Scientist: The target is a DUF1876 domain-containing protein: MPHTTEWRVRLHLFEDDDGTTKAHVVLDTGTTALTGHGTAHCHPADANVPEIGDELAAGRALRNIAQRLLNTAERDIEDTGAPRPGTRQATGWPM

The starting nanobody is: EVQLVESGGGVVQPGGSLRLSCVASRITRLPDVMAWYRQTPGNQRDWLATIVINGDANYADSVKGRFTVSRDNAKNTVYLQMNSLRPEDTALYYCRDDENDYWGQGTLVTVSS

Backbone model:
Amino acid sequence: MPHTTEWRVRLHLFEDDDGTTKAHVVLDTGTTALTGHGTAHCHPADANVPEIGDELAAGRALRNIAQRLLNTAERDIEDTGAPRPGTRQATGWPM
Amino acid sequence: EVQLVESGGGVVQPGGSLRLSCVASRITRLPDVMAWYRQTPGNQRDWLATIVINGDANYADSVKGRFTVSRDNAKNTVYLQMNSLRPEDTALYYCRDDENDYWGQGTLVTVSS
Repeated sequence: MPHTTEWRVRLHLFEDDDGTTKAHVVLDTGTTALTGHGTAHCHPADANVPEIGDELAAGRALRNIAQRLLNTAERDIEDTGAPRPGTRQATGWPM
Repeated sequence: EVQLVESGGGVVQPGGSLRLSCVASRITRLPDVMAWYRQTPGNQRDWLATIVINGDANYADSVKGRFTVSRDNAKNTVYLQMNSLRPEDTALYYCRDDENDYWGQGTLVTVSS
């Protein structure tokens, strides 16, 4: 049986009174949590197309949390003191 | 700039309960994502719970079922209800504005017989 682990990701979208769409993403590993945030302003020229605001805010929040997760992994690698491979990245972290 | 002040810490027997409060000031409304952490001497801060503006919450496995986070947006306050307390819950408890990475100064909880 393969070993599997589940992390939970929740994305919440909401709109402020001024038409700004906000997105919050919570990644819950059971022992830690990371959050990501994104916003989108509804431009007057784009009025009444709320999908654009949702998509922009959500995409920005997901990009934000992805970068935070990569940063966490980088710190954990450094904390282990593991030697970095000097020649190849094929077995290491992709850049 | 938000200011966070925790309160409600104290000494309690094992199996007891406490309710912590975190009042946010110098802002017009409570930040959208708030969290509770705790710290014992010589250790990093441990995540306990996160609560989002709509009241949805996530809990660390170590406290799930015993701790409940809630928020009162009208009072700019976040609560942590702690039940079935154990000696290992002894710590300095912090609330955090998770969006902007601001921390309170903490409130001490001691669980001992």

How does it sit?

Colleague: All structures and binding outcomes here are computed predictions, not measurements. Numbering is sequential along each chain, not an antibody scheme. The nanobody lies across the target's strands, with CDR1 near target Phe14, Lys22 and His24, CDR2 over His12, Phe14, Val26 and Asp28, and CDR3 at His24 and Thr35. Its framework Trp47 and Asp61 meet a target loop.

Scientist: With asparagine in place of Asp56 and aspartate in place of Glu99 in the binder, is binding up, down or flat?

Colleague: Far down, as predicted. In the parent, the best design so far, Asp56 hydrogen-bonds to target His12 and Glu99 rests against target His24. The mutant has no reliable pose, so its contacts are unknown.

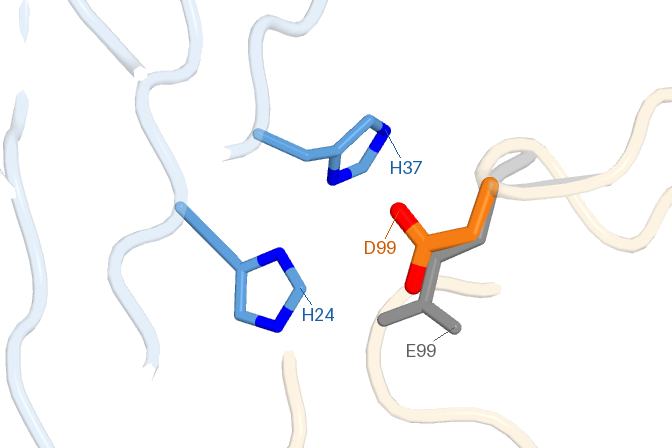
Aspartate (orange) in place of Glu99 (gray), overlaid on the parent's pose, with target His24 and His37 (blue). Here and below, any dashes link polar atoms that lie close in one sampled model; the discussion ignores those that don't recur across predictions.

Scientist: Say whether valine in place of Ile53, with glycine in place of Asn58, raises binding.

Colleague: It doesn't; predicted binding falls sharply. Ile53 touches target Phe14, and Asn58 hydrogen-bonds to target Asp28. Smaller residues may reach neither.

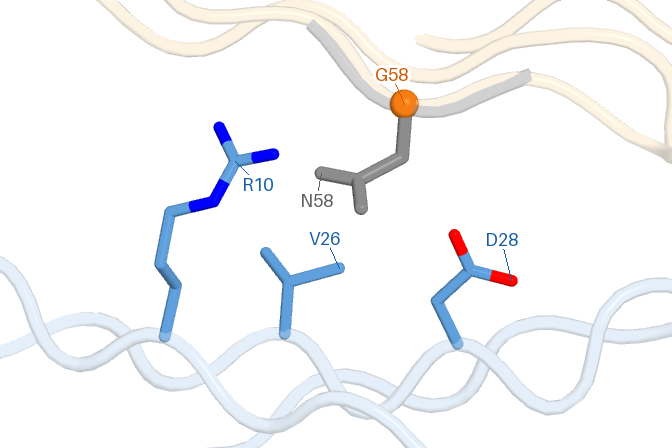
Glycine in place of Asn58, overlaid near target Arg10, Val26 and Asp28.

Scientist: Should proline in place of Thr50, with threonine in place of Ala57, be avoided?

Colleague: Yes, modelled binding drops steeply. Thr50 lies against target Val26, while Ala57 only grazes target Arg10. Proline might distort the backbone, but its effect isn't isolated.

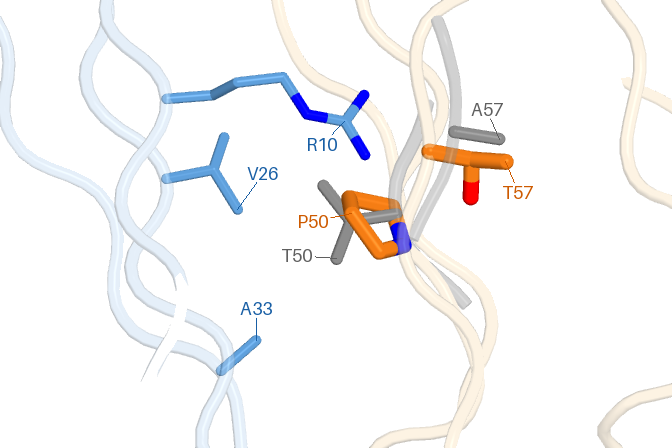
Binder Pro50 and Thr57 substitutions, overlaid near target Arg10, Val26 and Ala33.

Scientist: Does threonine in place of both Ile53 and Asp56 weaken or strengthen the grip?

Colleague: It greatly weakens the predicted grip. Threonine plausibly offers target Phe14 less hydrophobic surface, and it removes the charge beside target His12.

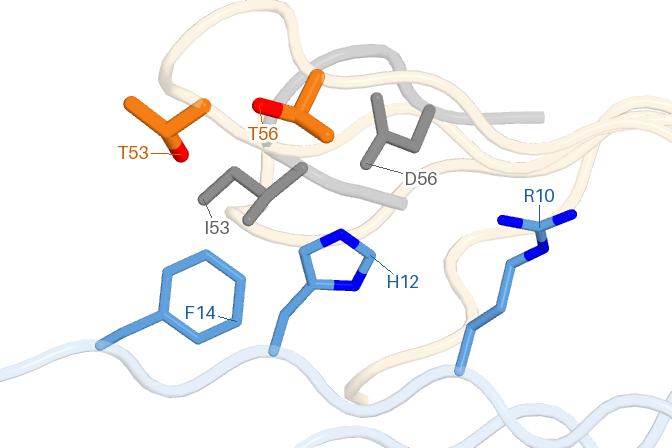
Binder Thr53 and Thr56 substitutions, with target Arg10, His12 and Phe14.

Scientist: Histidine in place of Tyr59 and tyrosine in place of Asp98: up, down or flat?

Colleague: Far down in the model. Tyr59 just brushes target Asp28 and Gly30. Asp98 hydrogen-bonds to target Thr35, where a bulky ring may fit poorly.

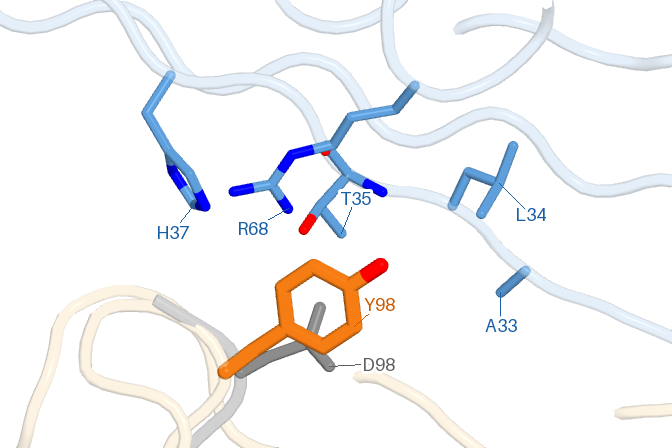
Tyrosine in place of Asp98, overlaid near target Thr35, His37 and Arg68.

Scientist: Does valine in place of Arg29, with serine in place of Asp32, raise binding?

Colleague: No, expected binding is much lower. Removing Arg29 should ease repulsion from target Lys22. But Asp32 salt-bridges that lysine and hydrogen-bonds to target His24, and losing it may cost more.

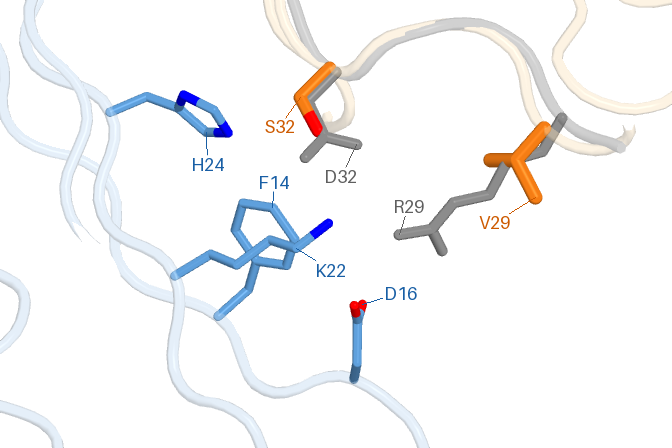
Binder Val29 and Ser32 substitutions, overlaid near target Phe14, Asp16, Lys22 and His24.

Scientist: Should I avoid leucine in place of Asp32 with serine in place of Asn58?

Colleague: Yes, predicted binding drops. Leu32 keeps contact with target Phe14 but loses Lys22 and His24, whose polar bonds a hydrocarbon cannot supply. Ser58 hydrogen-bonds to target Arg10 instead of Asp28. Elsewhere, Trp47 loses target Thr31, and Asp98 its bond to target Thr35.

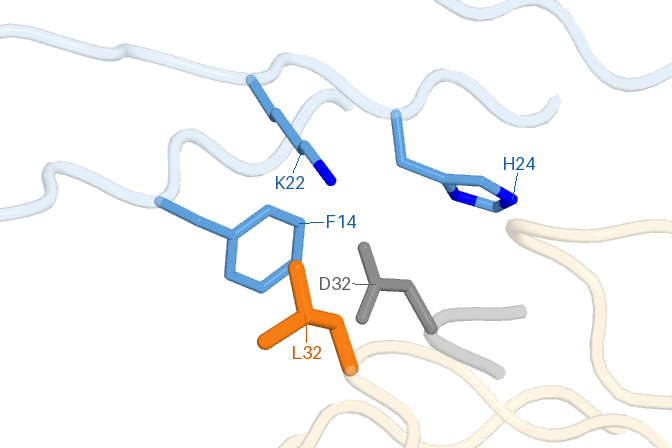
Leucine in place of Asp32, with target Phe14, Lys22 and His24.

Scientist: Does valine in place of Asp32, with tyrosine in place of Glu99, loosen or tighten the grip?

Colleague: It loosens the modelled grip. Val32 retains only target Phe14. Tyr99 trades target His24 for Lys22 and His37, and hydrogen-bonds to the target's Thr39 and Gly38 backbone. The pose shifts: Val33 gains target Phe14 and Asp98 bonds to target His24, but Asn58 leaves target Asp28 and Trp47 leaves target Thr31. The gains apparently don't cover the losses.

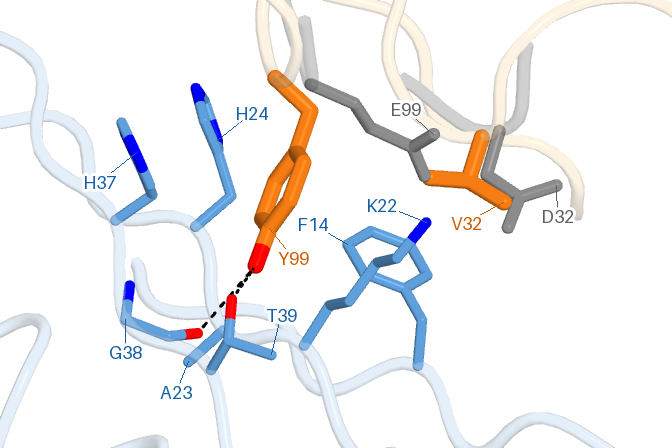
Binder Val32 and Tyr99 substitutions, with the parent overlaid on the new pose, near target Phe14, Lys22, His24 and His37.

Scientist: Lysine in place of Arg29 and glutamate in place of Asp98: up, down or flat?

Colleague: Up, by prediction, and this mutant becomes the parent. Both charges are preserved. Lys29 still sits near target Lys22, and Glu98 leans on target Thr35 rather than hydrogen-bonding to it. These contacts don't explain the gain.

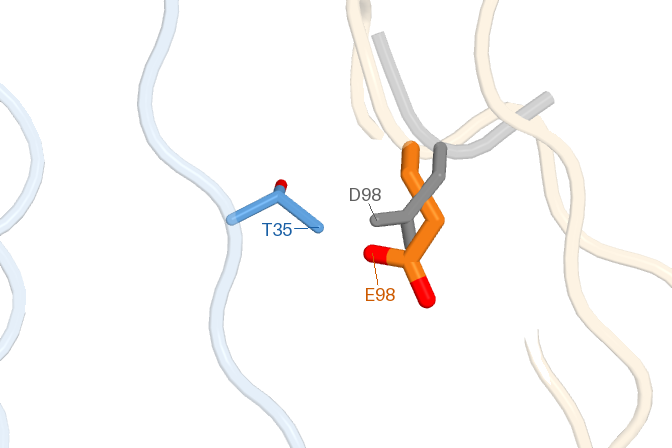
Glutamate in place of Asp98, with target Thr35.

Scientist: Say whether glutamine in place of Val52, with threonine in place of Asn58, raises binding.

Colleague: It doesn't; computed binding plunges. In this parent, Val52 nestles against target His12 and Phe14, and Asn58 bonds to target Asp28. A longer, polar glutamine may suit those rings poorly.

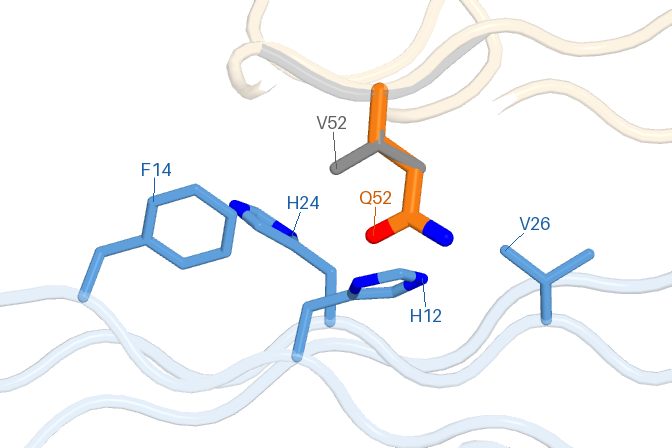
Glutamine in place of Val52, overlaid near target His12, Phe14, His24 and Val26.

Scientist: Should glutamine in place of Val52 be avoided alongside histidine in place of Asn58?

Colleague: Yes, predicted binding falls heavily again. The shared glutamine is a suspect, though histidine might also disturb the bond to target Asp28.

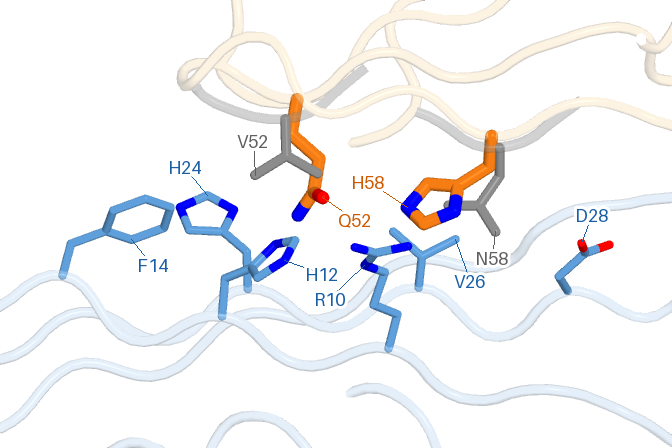
Binder Gln52 and His58 substitutions, with target His12, Phe14 and Asp28.

Scientist: Does serine in place of Asp32, with tyrosine in place of Glu99, weaken or strengthen the grip?

Colleague: It weakens it severely in the model. Both parent acids hydrogen-bond to target His24, and Asp32 pairs with target Lys22. Neutral replacements probably undo that network.

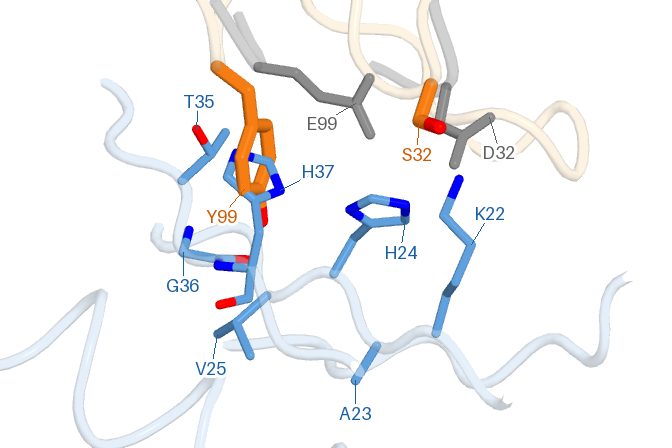
Binder Ser32 and Tyr99 substitutions, overlaid near target Lys22, His24 and His37.

Scientist: Arginine in place of both Thr50 and Glu99: up, down or flat?

Colleague: Predicted binding is far down. Arg50 may be too large for threonine's spot against target Val26, while Arg99 replaces target His24's acidic partner and could repel target Lys22.

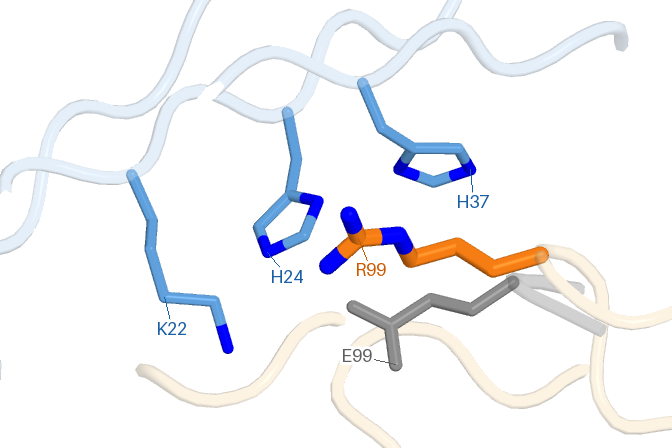
Arginine in place of Glu99, overlaid near target Lys22, His24 and His37.

Scientist: Does aspartate in place of Asn54, with histidine in place of Glu99, raise binding?

Colleague: No, it greatly lowers expected binding. Asn54 touches target Phe14, where a charge may be costly to bury, and histidine may not reproduce glutamate's bond to target His24.

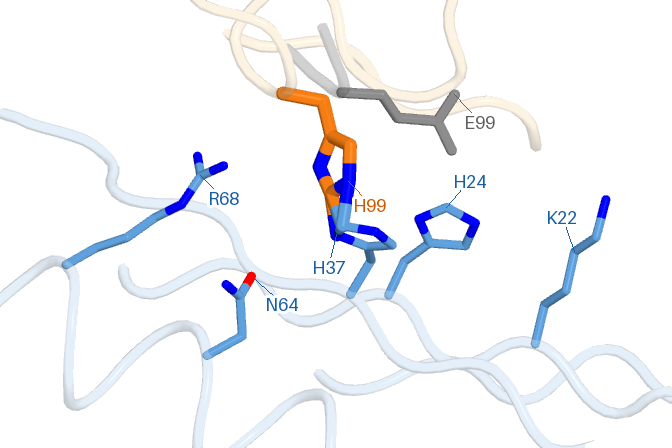
Histidine in place of Glu99, with target Lys22, His24 and His37.

Scientist: Should aspartate in place of Asn54, with serine in place of Asp56, be avoided?

Colleague: Yes, modelled binding drops sharply. In this parent, Asp56 salt-bridges target Arg10 and rests on target His12. An acid two positions away apparently cannot stand in.

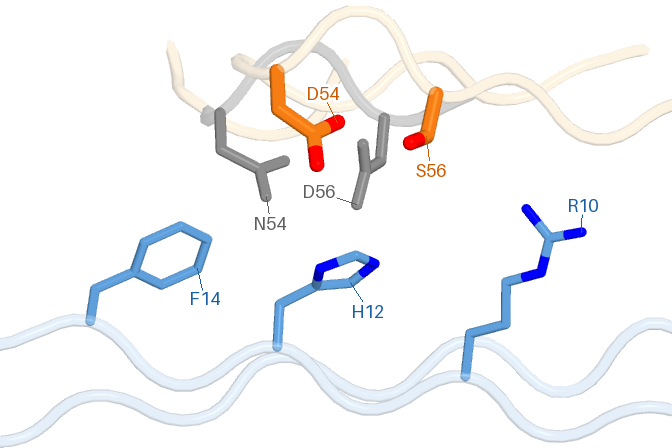
Binder Asp54 and Ser56 substitutions, with target Arg10, His12 and Phe14.

Scientist: Does methionine in place of Asn54, with glutamine in place of Asp56, loosen or tighten the grip?

Colleague: The predicted grip is far looser. Methionine could in principle suit target Phe14, but glutamine cannot keep the salt bridge to target Arg10.

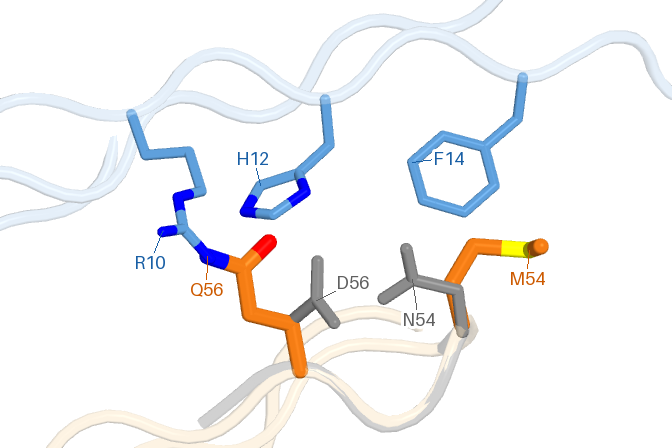
Binder Met54 and Gln56 substitutions, overlaid near target Arg10, His12 and Phe14.

Scientist: Threonine in place of Asn58 and glutamate in place of Asp101: up, down or flat?

Colleague: Up in the prediction, making this the new parent. Thr58 preserves the hydrogen bond and packing with target Asp28. Asp101 hardly reaches target Arg68, whereas Glu101, one carbon longer, forms a salt bridge. That may explain the gain, though neither substitution appears alone.

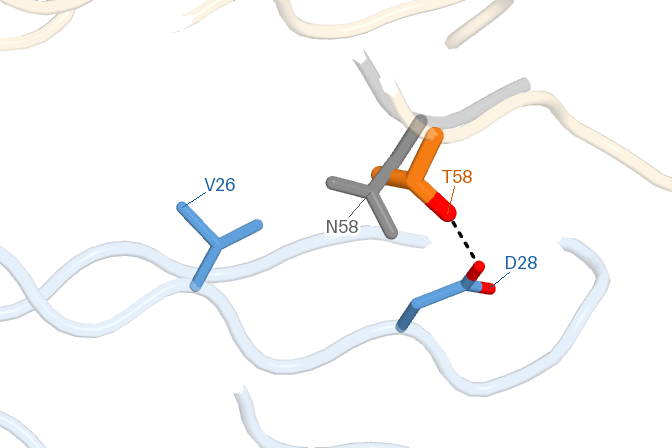
Threonine in place of Asn58, with target Val26 and Asp28.

Scientist: Say whether threonine in place of Asp56, with valine in place of Thr58, raises binding.

Colleague: It doesn't; computed binding is much lower. Thr56 lacks the charge that pairs with target Arg10, and Val58 lacks a hydroxyl to offer target Asp28. Either could matter.

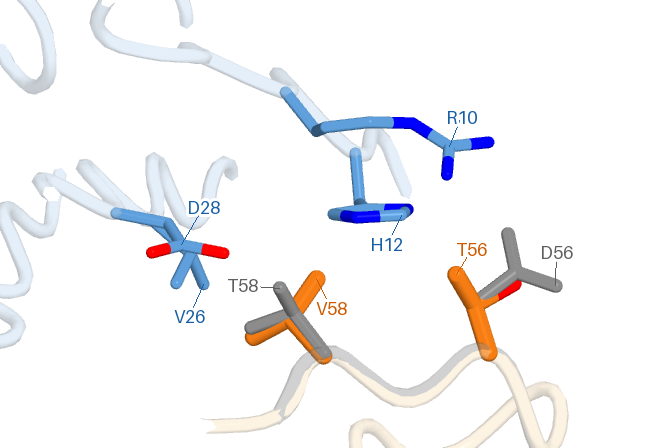
Binder Thr56 and Val58 substitutions, overlaid near target Arg10, His12, Val26 and Asp28.

Scientist: Should I avoid aspartate in place of Val33 with arginine in place of Thr58?

Colleague: Yes, predicted binding falls steeply. Aspartate may spoil valine's packing against target His24, and arginine may be too long for threonine's place beside target Asp28. As with every large drop here, no trustworthy pose exists to confirm this.

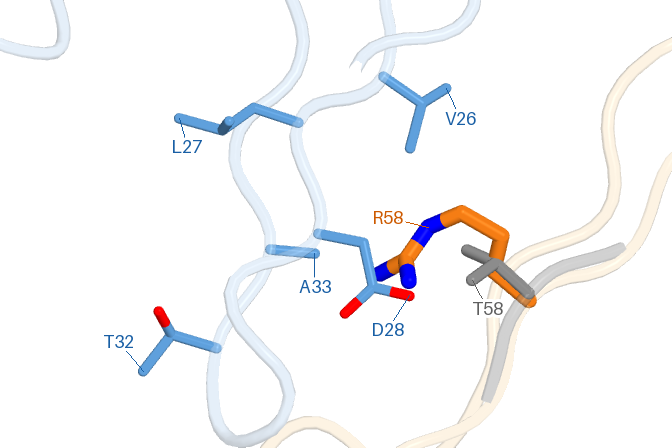
Arginine in place of Thr58, overlaid near target Val26, Asp28 and Ala33.

Scientist: Which design is best overall?

Colleague: The one carrying Lys29, Thr58, Glu98 and Glu101: EVQLVESGGGVVQPGGSLRLSCVASRITKLPDVMAWYRQTPGNQRDWLATIVINGDATYADSVKGRFTVSRDNAKNTVYLQMNSLRPEDTALYYCRDEENEYWGQGTLVTVSS

It is predicted to bind far better than the start, with moderate confidence in the interface. Here Lys29 also salt-bridges target Asp16, and Glu99 target Lys22.

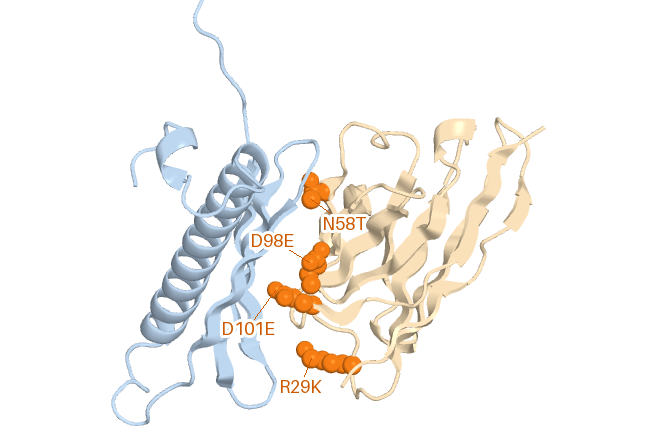
The final complex, target pale blue and binder pale orange, with substituted side chains as orange spheres.

Scientist: What does this target want from a binder?

Colleague: The predictions favor acids facing its basic residues: Asp32 and Glu99 at target Lys22 and neighboring His24, Asp56 at target Arg10, and Glu101 at target Arg68. They favor a compact hydrogen-bonding residue at binder position 58, threonine or asparagine, for target Asp28, and Lys29 together with Glu98. Binder Val33, Trp47, Thr50, Val52 and Ile53 supply the packing. They disfavor removing the acids at 32, 56 or 99, and putting long polar or charged side chains, or proline, at the small packing positions. Since every substitution comes paired, each single-position preference remains an inference.